Engineer: The target is a DUF4826 domain-containing protein: MTQEQTQPEQSKELTPEEHAQAQQQSAIWQRECFQSAQKHLAEKGILPKTLIEKESRFIAPLCALWKFKAQTGKNYWVITGRLPTDHAQDTAAENPRDALRYFSLQWQLKADQIMQSGNLDKTQVDFANLLVNRAHGLYEMYERDHLWVNEAS

The starting binder is a nanobody: EVQLVESGGGLVKPGGSLRLSCAASGRTSSIIAMAWFRQAPGKEREFVSAIENFGRTNYADSVKGRFTISRDNAKNSLYLQMNSLRAEDTAVYYCAALVVNEIGLKWDLADYWGQGTLVTVSS

Predicted structure:
């Protein structure tokens, strides 16, 4: 049995099915990052209570920046993704763009401290180099205005 | 590397519509965002619209409600549907892509640009 198929509907944009698949991939990536953020906070003795979604910002697949209100009532920034997980109190930055700049600067300082410790093995050098590289990447993203333009409602 | 080629520009009367296309080729899997910019005569290049890997979109205030950005991942193509065109929309429109390459430990962020396509809105 041979069969012709064939009715190509001309695609001009993503189909509804393609939109649904992209949303699923985004949700999986976001869930993995979210779990990493919660684990990091828990390891630091901080129990997250509420995700502040409106102040959270995702630049997939590089990083996800989360804002959480903890059970103590304090708010925290948490950064996750293809980089070391880290956190800071909300006083470190007023918005997610400035939070990237904050982590960029903090990681450069941490890398300098590691390199000046005088007791360096290869693992510490590799981590310091990773911190510097990721700090520069965060700062380059911070500088790109079009990543931070408000979306249309 | 990534190459971008725009098409679809032309002459249109005020109130008309055009659809711009941008074909991406090369190492397109490293693209994390694509955007349209435009440059009118005597002005600096300005942001028009962007779309990110998972569909988040942004628009400049001047085009909101008139322009729609979209992307076809299967064809590696970016589109800009421009409706209700005005004389001030006259410009060369550029396609741009933000690319991340991981080389060893280093993130290498780079912007790639097309050569542009001219849109003229005139009576």
């Amino acid at each position: 049995m041979t069969q012709e198929q064939t009715q190509p509907e001309q695609s001009k944009e993503l189909t509804p099915e393609e939109h649904a698949q992209a949303q699923q991939q985004s949700a999986i990536w976001q869930r993995e990052c979210f779990q990493s953020a919660q684990k990091h906070l828990a390891e630091k003795g901080i129990l997250p209570k509420t995700l502040i979604e409106k102040e959270s910002r995702f630049i997939a697949p590089l990083c996800a920046l989360w804002k959480f209100k903890a059970q103590t009532g304090k708010n925290y920034w948490v950064i996750t993704g293809r980089l070391p997980t880290d956190h800071a109190q909300d006083t470190a930055a007023e918005n997610p763009r400035d939070a990237l700049r904050y982590f960029s600067l903090q990681w450069q300082l941490k890398a300098d401290q590691i390199m000046q410790s005088g007791n360096l093995d290869k693992t510490q050098v590799d981590f310091a180099n990773l911190l510097v590289n990721r700090a520069h990447g965060l700062y380059e993203m911070y500088e790109r205005d079009h990543l931070w333009v408000n979306e249309a409602s | 590397e990534v190459q971008l080629v725009e098409s679809g520009g032309g002459l249109v009367k005020p109130g008309g519509s055009l659809r711009l296309s941008c074909a991406a080729s090369g190492r397109t899997s490293s693209i994390i965002a694509m955007a349209w910019f435009r440059q009118a005569p005597g002005k600096e290049r300005e942001f028009v619209s962007a779309i990110e890997n998972f569909g988040r979109t942004n628009y400049a205030d001047s085009v909101k409600g008139r322009f729609t950005i979209s992307r076809d991942n299967a064809k590696n193509s970016l589109y800009l549907q421009m409706n209700s065109l005005r004389a001030e929309d006259t410009a060369v429109y550029y396609c741009a892509a933000l690319v991340v390459n991981e080389i060893g430990l280093k993130w290498d962020l780079a912007d790639y640009w097309g050569q542009g396509t001219l849109v003229t809105v005139s009576s």

How does it sit?

Analyst: Numbering sequentially along each chain, the binder's CDR3 lays Trp107 against target Leu62, Arg82, Leu83, Arg134, Gly137 and Met141. Binder Glu102 and Asp111 form salt bridges with target Arg82 and Arg144. In CDR2, Glu52 and Arg56 pair with target Arg57 and Glu151, while framework Phe37 and Phe47 rest on target His146. All structures and binding effects here are computed estimates, and confirming them would take experiments.

Engineer: Does N58Q reduce the binder's affinity for the target?

Analyst: No, predicted affinity seems steady. Asn58 in CDR2 rests against target Val149, and the longer glutamine hydrogen-bonds to that residue's backbone instead. The trade looks even, so the starting design remains the parent, the best design so far.

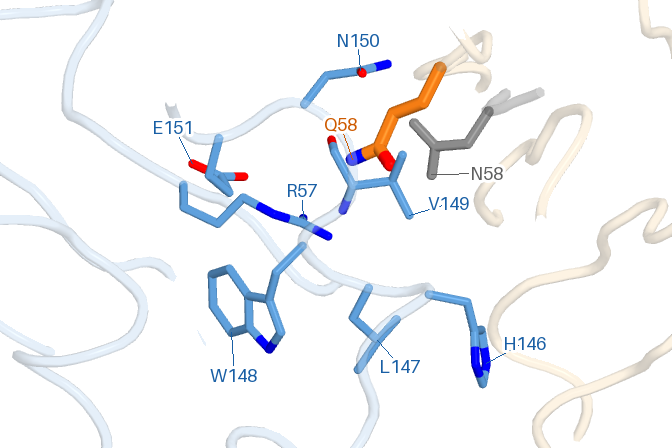
N58Q, with the old side chain gray, the new one orange, and target residues including His146, Leu147 and Val149 blue. In every panel, a dashed line is a polar contact in that particular model; only those that persist from model to model count as bonds in the text.

Engineer: Does E52D compromise recognition of the target?

Analyst: Yes, modelled recognition suffers. Both acids bridge from CDR2 to target Arg57, but the binder shifts, and its Phe54 leaves target Ser26 and meets target Phe58. Keeping the bridge with a shorter side chain may demand a poorer fit. Glu52 stays.

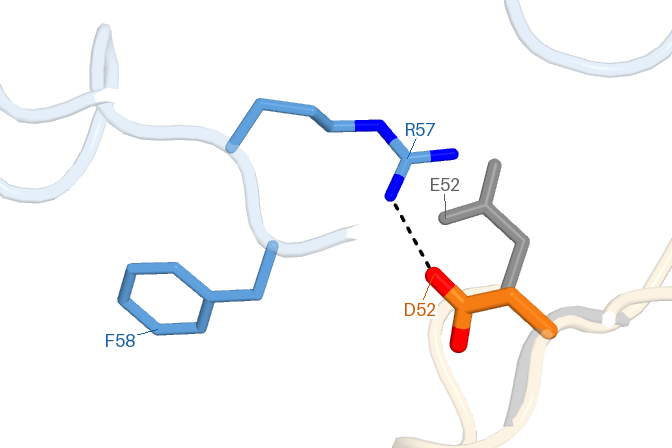
E52D near target Arg57 and Phe58, with the parent overlaid on the variant's pose.

Engineer: Is N58Y an upgrade?

Analyst: No, a predicted downgrade. Binder Asn58 lies against target Val149, whereas the tyrosine variant cannot be placed reliably. Since glutamine is tolerated, the rigid ring may be too bulky, though there are no dependable contacts to show it.

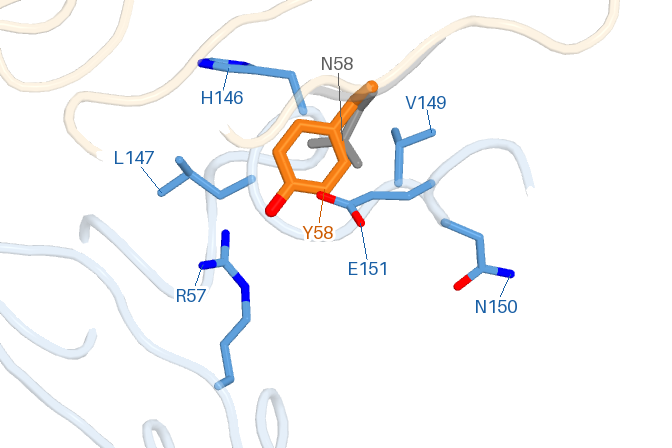
N58Y overlaid on the parent's pose, near target His146, Leu147 and Val149.

Engineer: Tell me whether L98W affects how the binder binds the target.

Analyst: It seems to: predicted binding weakens sharply. Leu98 in CDR3 nestles against target Arg144 and Leu147, and with tryptophan no trustworthy arrangement emerges. The large indole plausibly overfills a space that suits leucine. The parent is unchanged.

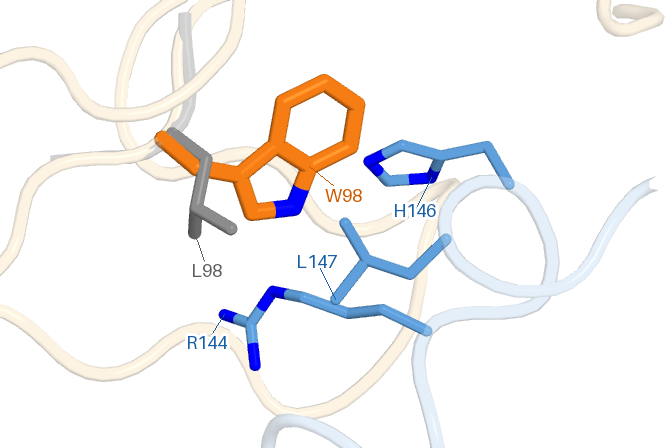
L98W overlaid on the parent's pose, beside target Arg144, His146 and Leu147.

Engineer: Does the L109F variant weaken or strengthen the association with the target?

Analyst: It is predicted to strengthen it greatly. Leu109 in CDR3 contacts target Glu140; phenylalanine keeps that and also reaches target Leu62, Gly137, Met141 and Arg144. The broad ring probably fills a largely nonpolar hollow that leucine leaves open. Binder Glu102 also gains a salt bridge to target Arg134. This variant becomes the parent.

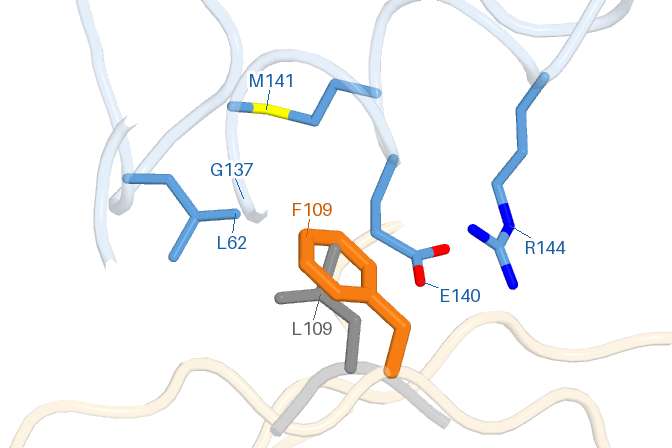
L109F among target Leu62, Gly137, Glu140, Met141 and Arg144.

Engineer: Does I32Y reduce the binder's affinity?

Analyst: Yes, computed affinity decreases. In this parent, Ile32 of CDR1 only grazes target Ile59 through Leu62. Tyrosine hydrogen-bonds to target Arg57 and presses on target Ile59, Met141 and Leu147, but the binder moves and its Asn58 loses target Val149. The local gains may come at the expense of the overall fit, and the change is dropped.

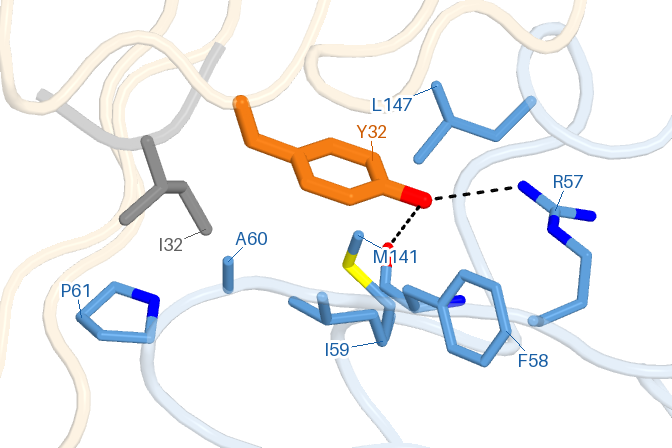
I32Y with target residues including Arg57, Ile59, Met141 and Leu147.

Engineer: Does E52I compromise recognition?

Analyst: No, predicted recognition improves. Binder position 52 gives up its salt bridge to target Arg57 and settles against target Ile59 and Leu147, suggesting that covering these hydrophobic residues is worth more than the charge pair. Binder Asn53 now meets target Ala60, and binder Asn58 hydrogen-bonds to the backbone of target Leu147, although binder Phe109 loses target Arg144. The parent now carries E52I and L109F.

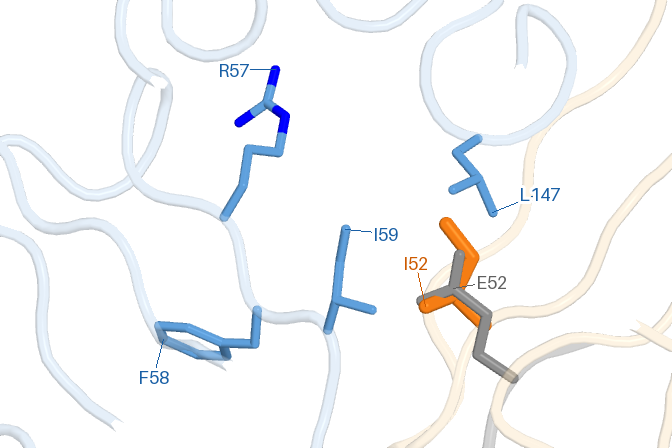
E52I beside target Arg57, Phe58, Ile59 and Leu147.

Engineer: Is K106S an upgrade?

Analyst: No, more of a sidegrade in the predictions. Either residue at this CDR3 position only brushes target Asn133 and Arg134, so the side chain probably matters little. Binder Trp107 gains a backbone hydrogen bond to target Asn133, while the binder's Leu98, Glu102 and Leu105 lose contacts with target Leu147, Arg134 and Asn129, respectively. Lys106 stays.

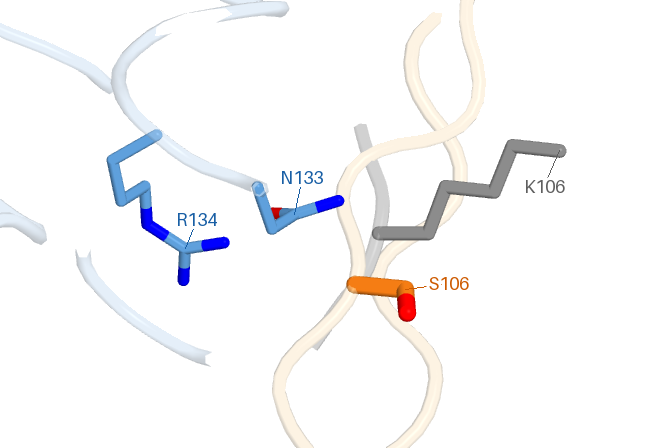
K106S beside target Asn133 and Arg134.

Engineer: Tell me whether Y59Q affects binding.

Analyst: It isn't predicted to. Tyr59 in CDR2 makes a backbone hydrogen bond to target Asn150, whereas glutamine merely skims target Val149 and Ala152. Binder Ile32 picks up target Ile59, perhaps offsetting the loss. The parent keeps tyrosine.

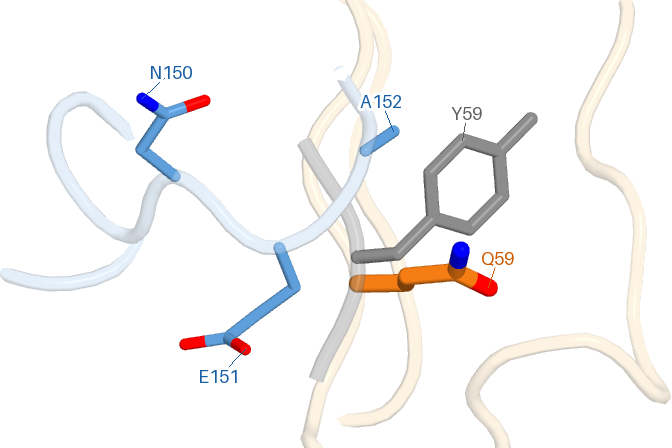
Y59Q near target Asn150, Glu151 and Ala152.

Engineer: Does the F54V variant weaken or strengthen the association?

Analyst: Neither, as modelled. Phe54 in CDR2 leans on target Ser26, Trp29 and Ala60, while the smaller valine has only a glancing contact with target Phe58. Target Ile59 gains binder Ile32 but loses binder Ile52. The contacts don't explain why removing the ring costs so little. The change is not kept.

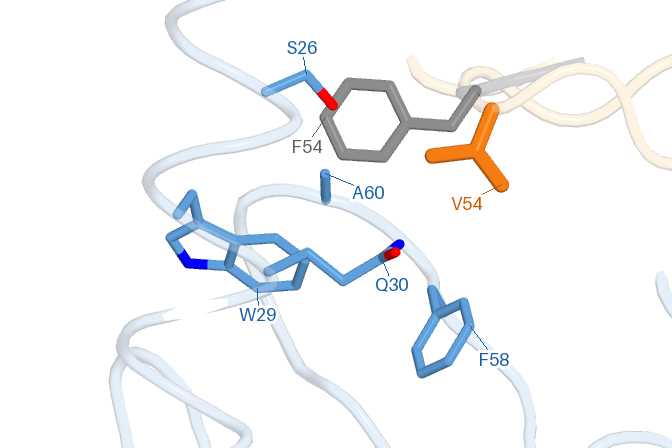
F54V among target Ser26, Trp29, Gln30, Phe58 and Ala60.

Engineer: Does Y59N reduce affinity for the target?

Analyst: No, expected affinity holds steady. Asparagine retains tyrosine's backbone hydrogen bond to target Asn150. Together with the glutamine result, that suggests binder position 59 has no need of an aromatic ring. The parent stands.

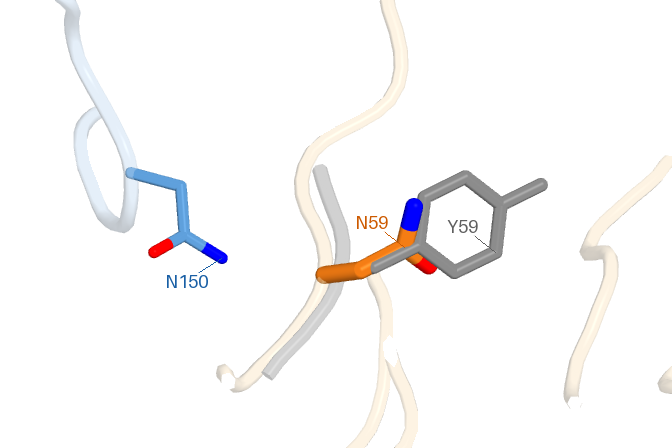
Y59N beside target Asn150.

Engineer: Does I52G compromise recognition of the target?

Analyst: Yes, predicted recognition is badly compromised. Binder Ile52 covers target Ile59 and Leu147, but glycine has no side chain to do so. The binder repositions, leaving its Gly52 faintly touching target Ala42, Glu43 and Gly45. The binder's Asn53, Phe54 and Leu98 also lose target Ala60, Trp29 and Leu147, respectively. Position 52 appears to be an anchor that needs both reach and, ideally, nonpolar bulk. Isoleucine stays.

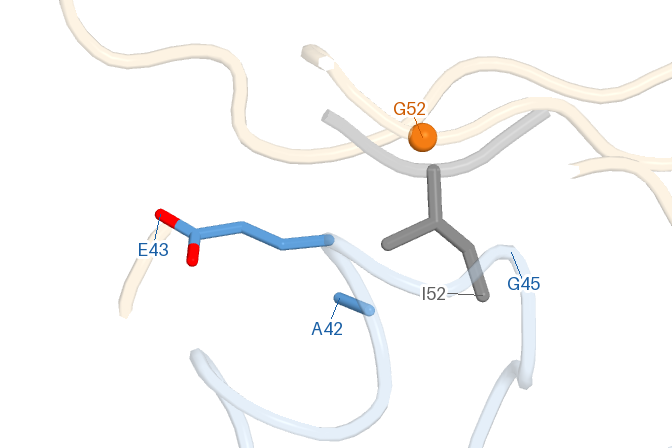
I52G near target Ala42, Glu43 and Gly45, with the parent overlaid on the variant's pose.

Engineer: Is L105S an upgrade?

Analyst: No, a computed sidegrade. Leu105 in CDR3 lies along target Asn129, Leu130 and Asn133. Serine gives that up but preserves the backbone hydrogen bond to target Arg134. Binder Lys106 settles onto target Asn133, and binder Ile52 loses target Ile59. Leucine's packing seems dispensable, though the parent retains it.

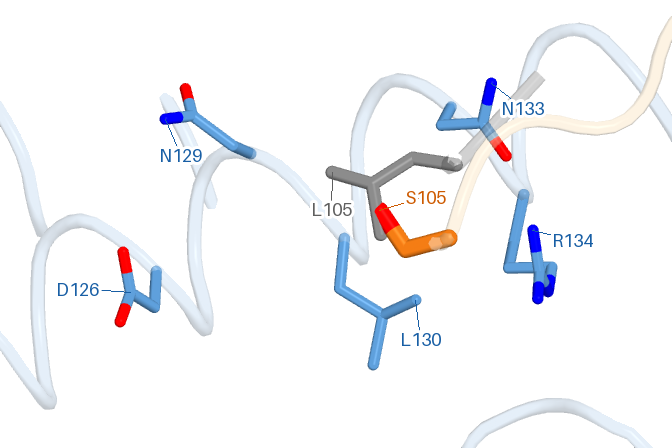
L105S beside target Asp126, Asn129, Leu130, Asn133 and Arg134.

Engineer: Tell me whether L105D affects how the binder binds.

Analyst: It seems to: predicted binding improves. Like serine, aspartate sheds leucine's packing and keeps the backbone bond to target Arg134, with binder Lys106 meeting target Asn133. Since serine brings no gain, the negative charge may help near target Arg134, although no salt bridge from the aspartate appears. Farther away, binder Ile32 gains target Ile59, and binder Asn53 forms a backbone-to-backbone hydrogen bond with target Ala60, which could also contribute. L105D joins the parent.

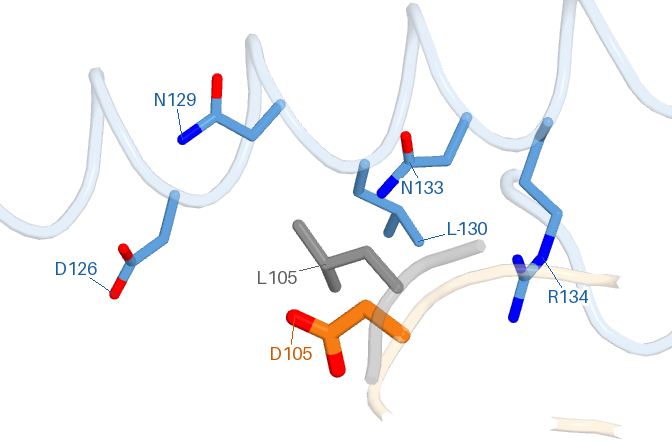
L105D beside target Asp126, Asn129, Leu130, Asn133 and Arg134.

Engineer: Does the R56E variant weaken or strengthen the association?

Analyst: It is predicted to weaken it severely. Arg56 in CDR2 lies against target Arg57 despite their like charges, but also bridges to target Glu151 and hydrogen-bonds to the backbone of target Lys54. Glutamate loses all of this and scarcely reaches target Phe58. Binder Ile32 and Ile52 both leave target Ile59, and binder Asn53 loses its backbone bond to target Ala60. Arginine's partners probably outweigh the nearby repulsion, and an acid may be repelled by target Glu151. The change is dropped.

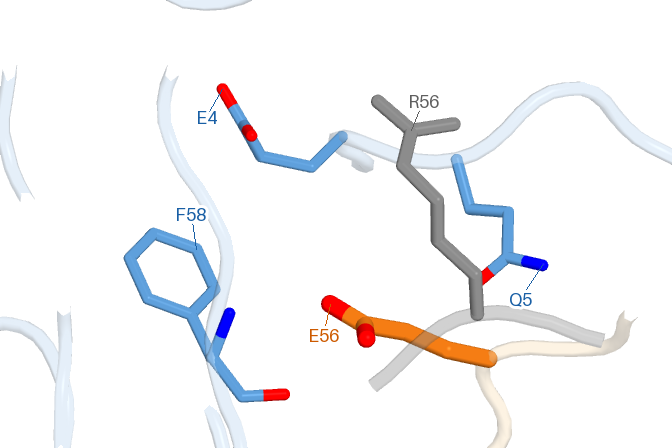
R56E with target Glu4, Gln5 and Phe58, the parent overlaid on the variant's pose.

Engineer: Which design comes out best overall?

Analyst: The one carrying E52I, L105D and L109F, predicted to bind far better than the start, with a confidently modelled interface: EVQLVESGGGLVKPGGSLRLSCAASGRTSSIIAMAWFRQAPGKEREFVSAIINFGRTNYADSVKGRFTISRDNAKNSLYLQMNSLRAEDTAVYYCAALVVNEIGDKWDFADYWGQGTLVTVSS

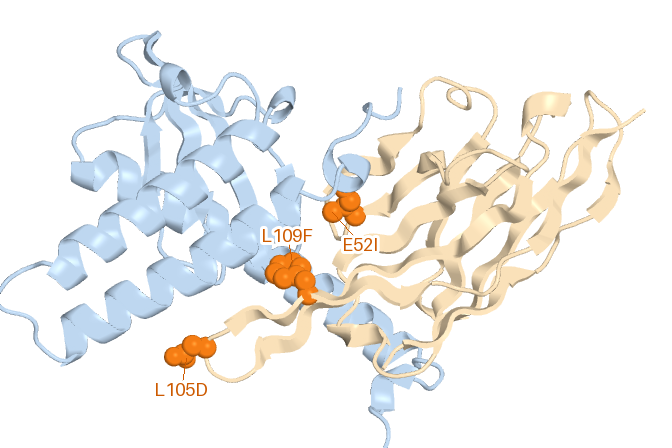
The whole final complex, with the target pale blue, the binder pale orange, and the side chains from E52I, L105D and L109F as orange spheres.

Engineer: What does this target want from a binder?

Analyst: The predictions favor hydrophobic cover in two places. In CDR3, an aromatic Phe109 joins Trp107 around target Leu62 and Gly137 and reaches target Met141. In CDR2, a branched, nonpolar Ile52 covers target Ile59 and Leu147.

Around those patches, they favor binder Arg56 facing target Glu151, and binder Asp105 near target Arg134. Binder Glu102 and Asp111 also pair with target arginines, though, like binder Trp107, they are never varied. Binder positions 54, 59 and 106 tolerate the smaller residues tried, and position 58 accepts either amide.

The predictions argue against aspartate or glycine at binder position 52, reversing the charge at 56, tyrosine at 32 or 58, and tryptophan at 98. Extra bulk seems to pay only where the target has room for it without unseating the rest of the binder.